Mutating a nanobody against a MafI family immunity protein

The target is a MafI family immunity protein from Mannheimia, or possibly one domain of it: MKKLLRYLDRVLPIEDINNADDFINYQEYGIALELICVQLYEYDKAIDHHTKNLILELILDMNLNEELVDGIRLGDTPDSASVHASAI

The starting nanobody, numbered sequentially along its chain: EVQLQESGGGLVQAGGSLRLSCAASGSGVSIFSAGWYRQAPGKQREVVAVIYGGGYTKYVDSVKGRFTISRDNAKNTVYLQMNSLKPEDTAVYYCNVLVRSGRFSAEWGKGTLVTVSS

This is the structural model for those sequences.
């Protein structure tokens, strides 16, 4: 969870990172993960394949709803980024 | 704009029951997930029970079989049914909700005192 927050530090607003960290400090990792997922969707943030797989693994370990990641957009992969030399 | 109203606390004898309520209000408000936390004097706040967005529930071991978390989506209210209460359950109980009213936010209630006398 803390490693995931470090990856997301520049993706989500600091208020969301702080709220998630507070839940982690209370050892409520499930709510922290739900907050992250809904806010990634709400802000329409793209994440890479590794980060999405990490989130999905945590969701499954916590018996959370797998649909939490369905709305989260994947960013560019190496294969898709080669189409026209611009990758965002 | 999201407001939380906790209720149902009070003084009860050991072995008794209480039902805590946490009602969310606001235009278009909906609760995604919620938890009940408690803080006894001189102790850290601890998680008691959580109900997640998919309906899965989790409890701290000391309350399993005695407490039940539930929600009524039509009323935007989360409940904690506390049965077989013990003096060690004495604490201020806080609800926390992941709630949407236009945007998602994490909101804490003000707390409600539960006192269990022996």
């Amino acid at each position: 969870m803390k490693k995931l927050l470090r990856y997301l530090d520049r993706v989500l607003p600091i208020e969301d990172i702080n709220n998630a960290d507070d839940f982690i400090n209370y050892q409520e990792y499930g709510i922290a993960l739900e907050l992250i997922c809904v806010q990634l969707y709400e802000y329409d943030k793209a994440i890479d394949h590794h980060t999405k797989n990490l989130i999905l693994e945590l969701i499954l370990d916590m018996n959370l709803n797998e649909e939490l990641v369905d709305g989260i957009r994947l960013g560019d992969t190496p294969d898709s980024a080669s189409v026209h030399a611009s990758a965002i | 704009e999201v407001q939380l109203q906790e209720s149902g606390g009070g003084l009860v004898q050991a072995g008794g029951s209480l039902r805590l309520s946490c009602a969310a209000s606001g235009s278009g408000v909906s609760i995604f997930s919620a938890g009940w936390y408690r803080q006894a004097p001189g102790k850290q706040r601890e998680v008691v029970a959580v109900i997640y967005g998919g309906g899965y529930t989790k409890y701290v071991d000391s309350v399993k079989g005695r407490f039940t978390i539930s929600r009524d989506n039509a009323k935007n209210t989360v409940y904690l049914q506390m049965n077989s209460l013990k003096p060690e359950d004495t604490a201020v109980y806080y609800c926390n909700v992941l709630v949407r009213s236009g945007r998602f936010s994490a909101e804490w209630g003000k707390g409600t005192l539960v006192t269990v006398s022996s």

Nothing here was measured: all structures and effects on binding are a model's predictions.

1. The first step makes two binder mutations, Lys58Arg in CDR2 and Ala106Ser in CDR3. Lys58 forms a salt bridge with target Glu28, and Ala106 rests on target Phe23. My read on the predicted affinity is probably no real difference, so the starting design remains the running best. Arg58 finds no lasting partner and Ser106 only grazes Phe23, while the binder's framework residues Tyr37 and Trp108 now reach that ring, perhaps compensating.

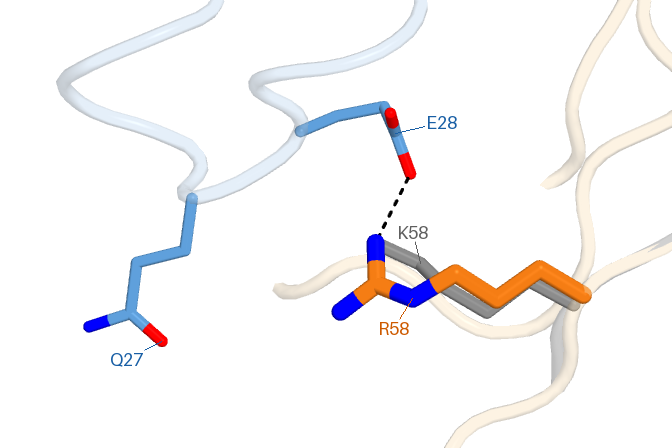
Lys58Arg near target Gln27 and Glu28, with the old side chain gray, the new one orange and target residues blue. In every panel, a dashed line is a polar contact in that particular model; the description keeps to bonds found in a majority of the models.

2. Val50Asn changes a CDR2 residue that lies against target Glu28 and Ile31. In this variant, predicted recognition of the target is poorer, and the mutation is dropped. The model cannot place the binder with confidence. A likely explanation is that a polar amide gives up water and gets little back from the hydrocarbon of Ile31.

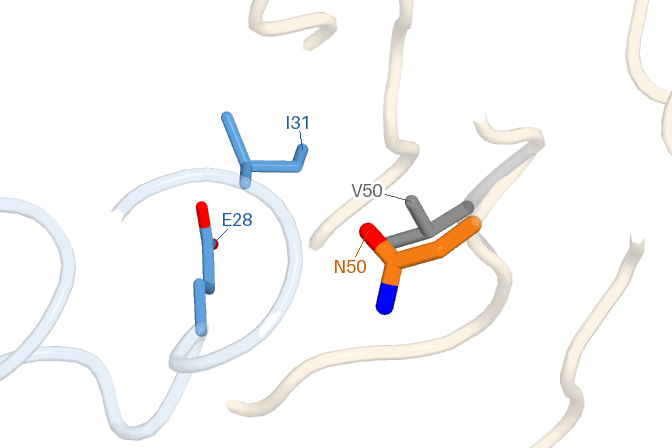
Val50Asn beside target Glu28 and Ile31.

3. Phe32Tyr, Gly54Asn and Phe104Tyr come together, one in each CDR. Phe32 contacts target Glu34, Val38 and Leu68, Gly54 brushes target Asn65, and Phe104 sits on Val38. Introducing them increases the computed affinity, and all three are carried forward. Tyr32 keeps Glu34 and Leu68, while Asn54 hydrogen-bonds to the backbone of target Asn63. Tyr104 keeps Val38, reaches target Glu42 and makes a backbone hydrogen bond with target Gln39. The added polar contacts plausibly help, but no single mutation can take the credit.

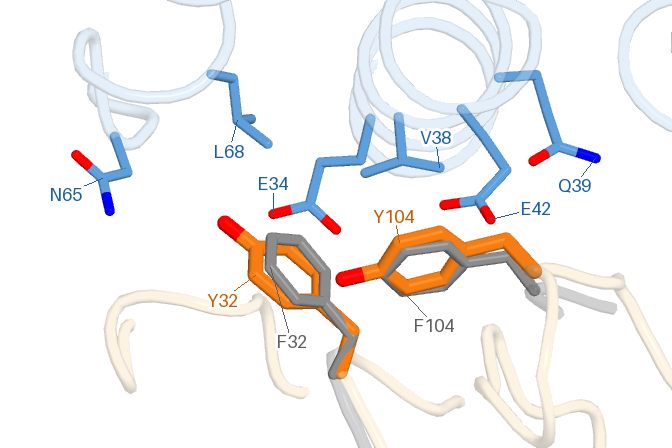
Phe104Tyr and Phe32Tyr with target Glu34, Val38, Gln39, Glu42 and Leu68.

4. Lys58Arg is now paired with Asn96Ala in CDR3. Lys58 bridges to target Glu28, and Asn96 lies against target Phe23. Here is the call for the pair: predicted binding is sharply up, and both join the running best. Arg58 keeps the salt bridge and Ala96 still meets Phe23. In the framework, binder Tyr37 and Val47 gain contact with Glu28, and Val47 forms a backbone-to-backbone hydrogen bond with target Tyr26. I suspect that removing an amide beside Phe23 lets this face settle closer, since Arg58 brought no gain in step 1, but neither mutation is tested alone.

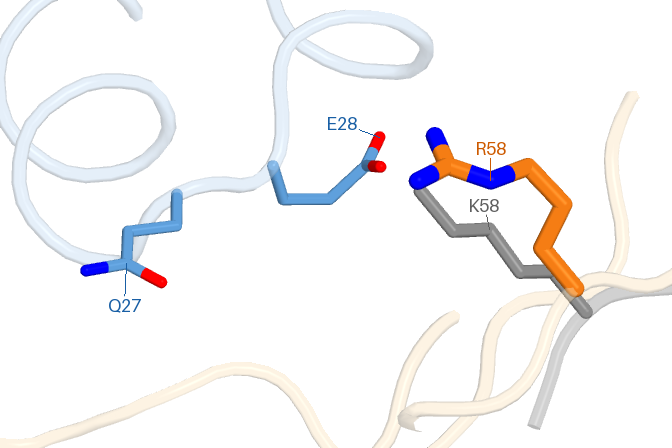
Lys58Arg next to target Gln27 and Glu28.

5. Ala106Val changes a CDR3 residue that by now touches target Asn19, Phe23 and Leu35. With this mutation, binding is expected to increase relative to the running best, and Val106 is kept. Its partners are the same three residues, so the two extra methyl groups probably fill this largely hydrophobic patch more snugly.

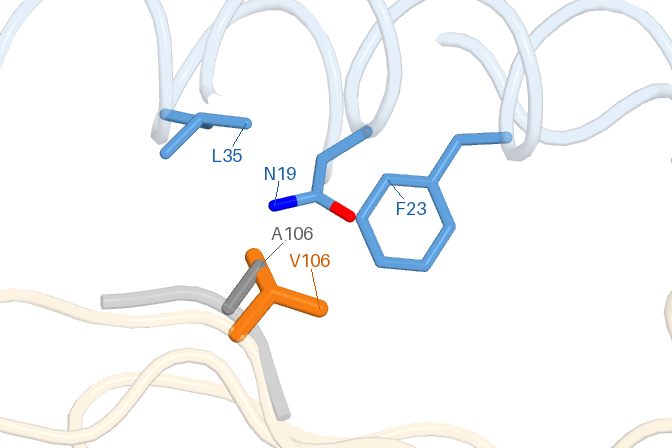
Ala106Val among target Asn19, Phe23 and Leu35.

6. Tyr52Leu and Asn54Tyr both alter CDR2. Tyr52 hydrogen-bonds to target Glu28 and lies across target Gly30, Ile31, Glu34 and Leu64. Asn54 bonds to the target's Asn63 backbone and touches Leu64. My read on the pair is probably a large loss in predicted affinity, and neither is kept. No reliable complex emerges. Leucine has neither the flat ring nor the hydroxyl, and position 54 trades its amide for much more bulk, so either could be responsible.

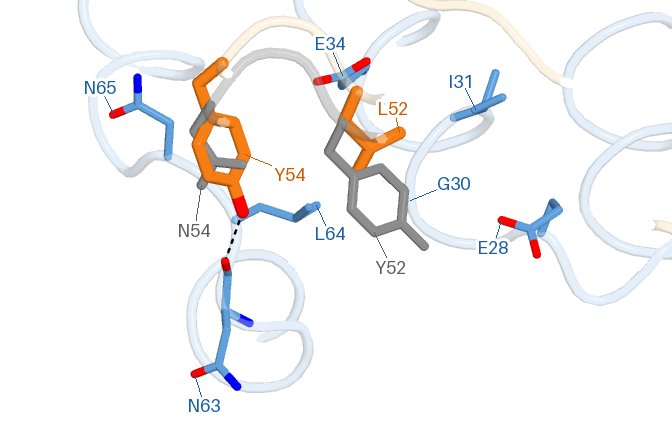
Tyr52Leu and Asn54Tyr with target Glu28, Gly30, Ile31, Glu34, Asn63 and Leu64.

7. Tyr56Phe removes the hydroxyl from a CDR2 residue that only skims target Met62 and Asn63. In this variant, modelled recognition of the target is intact but no better, so Tyr56 stays. Phe56 makes the same glancing contacts, which suggests that the hydroxyl does little at this edge of the interface.

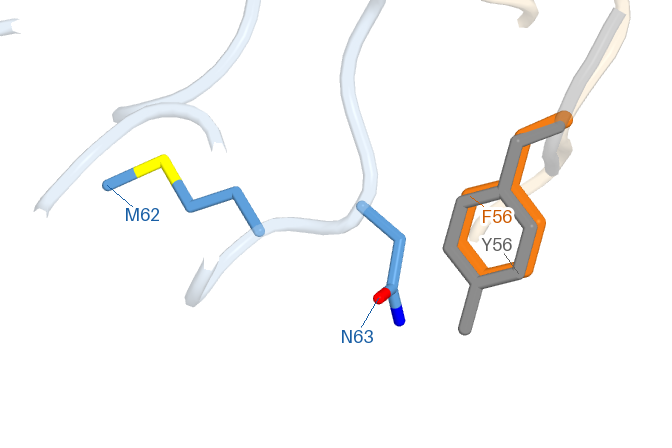
Tyr56Phe near target Met62 and Asn63.

8. Tyr52His comes with Tyr104Lys. Tyr52 bonds to target Glu28 and covers the surface around target Ile31, while Tyr104 contacts target Val38 and makes its backbone bond with target Gln39. Introducing the two greatly decreases the predicted affinity, and both are discarded. His52 keeps most of the packing but hydrogen-bonds to target Glu34 instead of Glu28. Lys104 leaves Val38 and merely brushes target Glu15, and binder Val47 loses its bond to target Tyr26. Binder Arg58 and Arg103 pick up polar contacts with Glu28 and Gln39, respectively, but these apparently cannot replace what is lost.

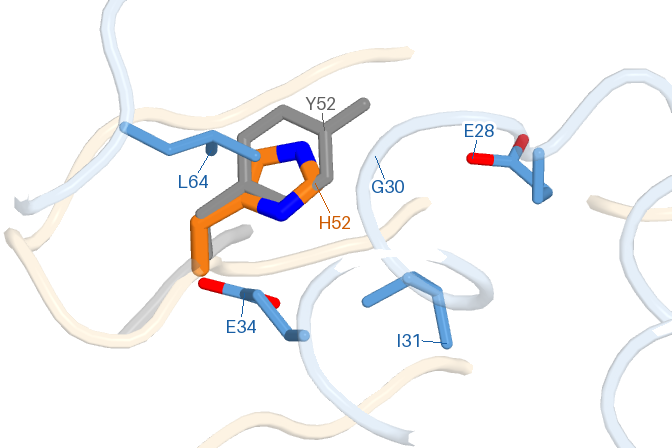
Tyr52His with target Glu28, Gly30, Ile31, Glu34 and Leu64.

9. Tyr104Ile changes only the CDR3 tyrosine that sits on target Val38 and bonds through its backbone to target Gln39. The call here is that computed binding is steeply down, so Tyr104 stays. Ile104 retains both interactions, and the contacts do not readily explain so large a drop. Binder Leu98 does shift off Val38 toward target Phe23 and Ile31, so the aromatic ring may help hold the loop in shape.

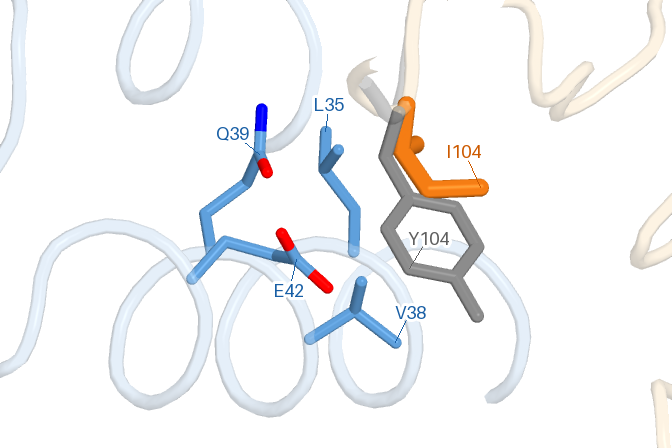
Tyr104Ile near target Leu35, Val38, Gln39 and Glu42.

10. Ala34Ile enlarges a CDR1 residue in marginal contact with target Ile31. Binding of this variant is expected to decrease relative to the running best, and it is set aside. Ile34 gets no better hold on Ile31, and binder Ala96 loses contact with target Phe23. The extra bulk may disturb neighbouring binder residues without filling any useful space.

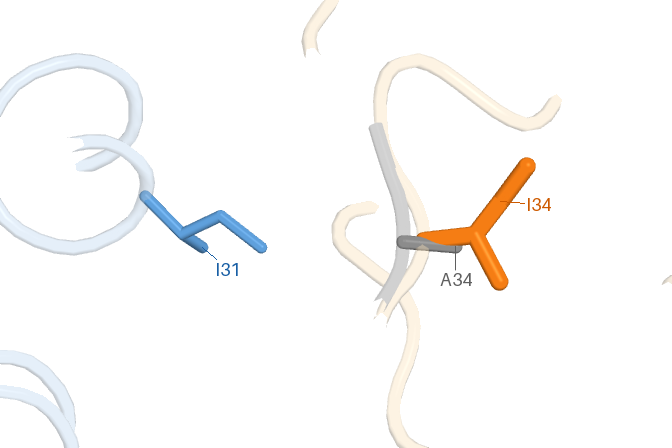
Ala34Ile beside target Ile31.

11. This step combines Tyr52Ala, Gly53Arg and Leu98Gly. Tyr52 spans target Glu28 to Leu64, the Gly53 backbone hydrogen-bonds to target Glu34, and Leu98 in CDR3 nestles against target Glu34, Leu35 and Val38. I read this as probably a heavy loss in modelled affinity, and none is kept. The binder's placement becomes uncertain. Two large packing side chains are gone and arginine may crowd the site of the glycine, but these effects cannot be separated.

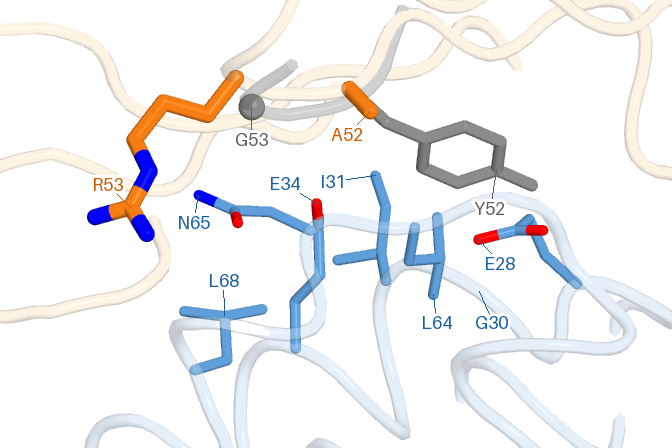
Tyr52Ala and Gly53Arg, overlaid on the earlier design's pose, with target Glu28, Gly30, Ile31, Glu34 and Leu64.

12. Next are Tyr52Met, Arg58Asn and Arg100Lys. Tyr52 has its hydrogen bond to target Glu28, Arg58 now only grazes target Met62, and Arg100 in CDR3 forms a salt bridge with target Glu42. In this variant, predicted recognition is much poorer, and the running best stands. Met52 still covers target Gly30, Ile31, Glu34 and Leu64 but loses Glu28. Asn58 has no consistent partner, and Lys100 hardly reaches Glu42. Losing polar links to two glutamates is a plausible cause.

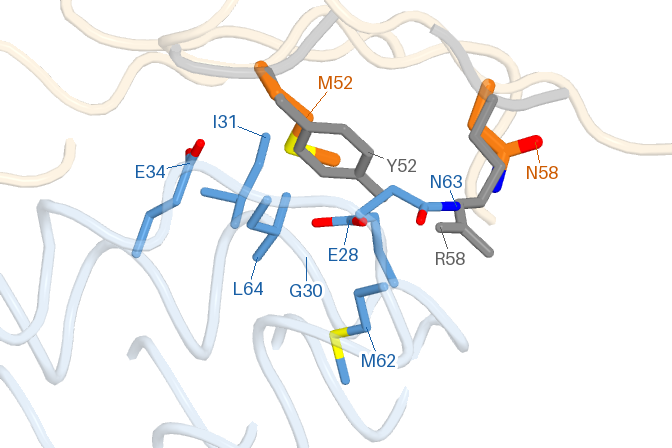
Tyr52Met and Arg58Asn with target Glu28, Ile31, Glu34, Met62 and Leu64.

13. Tyr32Phe, Tyr52Asp and Arg100Ile are made together. Tyr32 rests on target Glu34 and Leu68, Tyr52 bonds to target Glu28, and Arg100 pairs with target Glu42. Introducing them strongly decreases the computed affinity, and all are dropped. The model finds no dependable binding mode. Phe32 was compatible with the starting complex, so I would look first at Asp52, a negative charge near two target glutamates, and at Ile100, which cannot form a salt bridge.

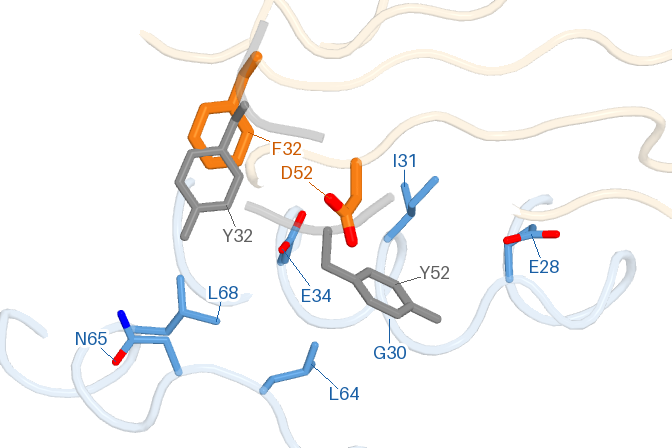
Tyr52Asp and Tyr32Phe with target Glu28, Ile31, Glu34, Leu64 and Leu68.

14. Tyr32Arg, Tyr52Leu and Arg100Lys alter the same three binder positions, whose partners include target Leu68, Glu28 and Glu42, respectively. The call is that predicted binding is far down, and the running best is unchanged. With no trustworthy pose, I can only infer that removing two aromatic rings costs more than arginine could recover from the nearby target Glu34.

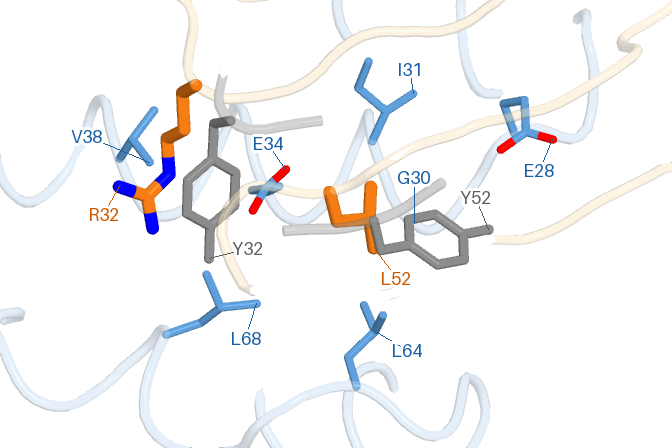
Tyr52Leu and Tyr32Arg with target Glu28, Ile31, Glu34, Val38, Leu64 and Leu68.

15. Leu98Ser changes just the CDR3 leucine lying against target Glu34, Leu35 and Val38. Binding is expected to fall well below that of the running best, so Leu98 stays. This one mutation leaves the model unable to settle on a complex. A small polar side chain probably leaves the hydrophobic face of the target helix uncovered, as glycine would in step 11.

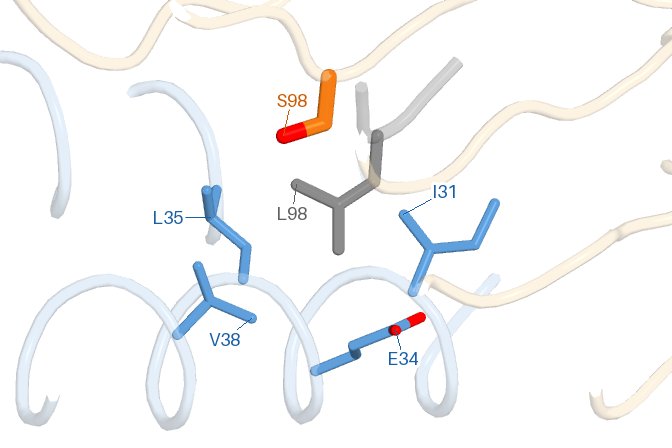
Leu98Ser facing target Ile31, Glu34, Leu35 and Val38.

16. Asn54Thr is paired with Val106His. Asn54 bonds to the backbone of target Asn63, and Val106 fits among target Asn19, Phe23 and Leu35. My read is probably a major loss in predicted affinity, and neither is retained. The docking is too uncertain to assign contacts. Threonine may be too short to reach Asn63, and histidine may be too large and polar for a patch that suits valine.

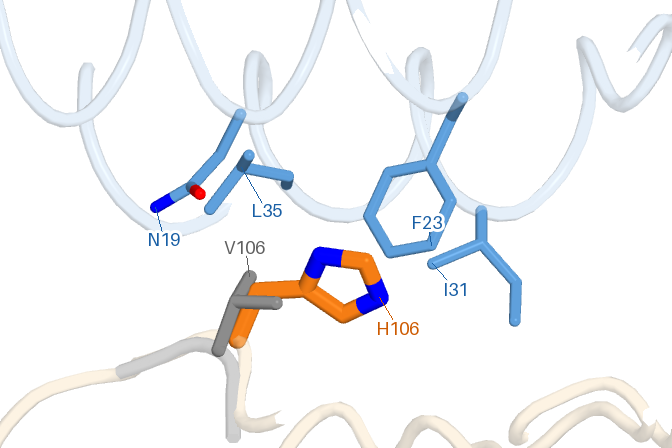
Val106His, overlaid on the earlier design's pose, with target Asn19, Phe23, Ile31 and Leu35.

17. Ser33Thr and Gly35Phe in CDR1 come with Tyr52Glu. Ser33 hydrogen-bonds to target Glu34, Gly35 just brushes target Ile31, and Tyr52 bonds to target Glu28. In this variant, modelled recognition is much poorer, and it is discarded. No convincing complex forms in the model. Glu52 would probably repel both target glutamates, and Phe35 may have no room, while the effect of Thr33 is unknown.

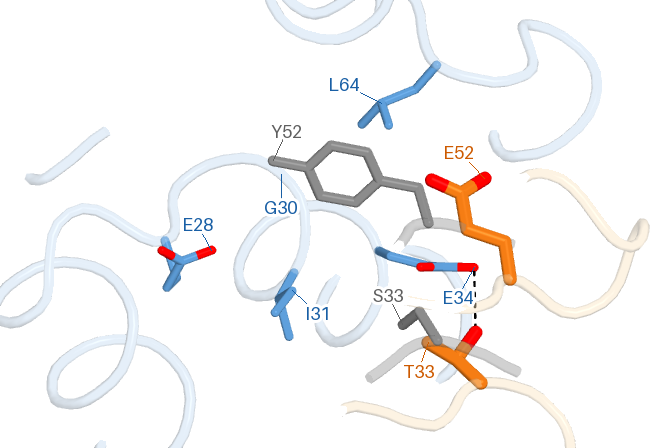
Tyr52Glu and Ser33Thr with target Glu28, Gly30, Ile31, Glu34 and Leu64.

The overall best design comes from step 5 and carries Phe32Tyr, Gly54Asn, Lys58Arg, Asn96Ala, Phe104Tyr and Ala106Val. It has a confidently modelled interface and is predicted to bind far better than the starting nanobody.

Its sequence: EVQLQESGGGLVQAGGSLRLSCAASGSGVSIYSAGWYRQAPGKQREVVAVIYGNGYTRYVDSVKGRFTISRDNAKNTVYLQMNSLKPEDTAVYYCAVLVRSGRYSVEWGKGTLVTVSS

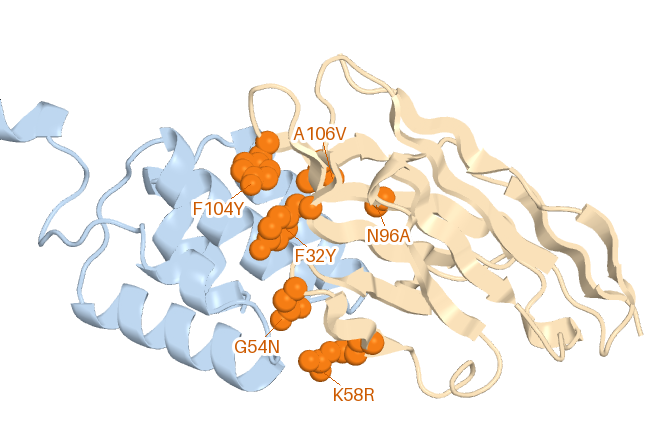
The whole final complex, with the target pale blue, the binder pale orange and side chains that differ from the start as orange spheres.

Against this target, the predictions favor well-fitted nonpolar side chains over its Phe23, Ile31, Leu35 and Val38. In the binder, that means valine at 50 and 106, leucine at 98 and tyrosine at 104, each supported by a single mutation, and probably alanine at 96. Binder Tyr32 covers target Leu68, while framework Tyr37, Arg45, Val47 and Trp108 gather around target Tyr26.

They also favor keeping the polar partners: binder Tyr52 for target Glu28, Ser33 and the Gly53 backbone for target Glu34, Arg100 for target Glu42, and Asn54 for the target's Asn63 backbone. Every variant lacking Tyr52 fares far worse, although each carries other mutations too. Binder position 56 accepts either tyrosine or phenylalanine, and the salt bridge from 58 comes and goes. The changes to avoid are polar residues at binder positions 50 and 98, extra bulk at 34, loss of the ring at 104 and, probably, acidic side chains facing the target's glutamates.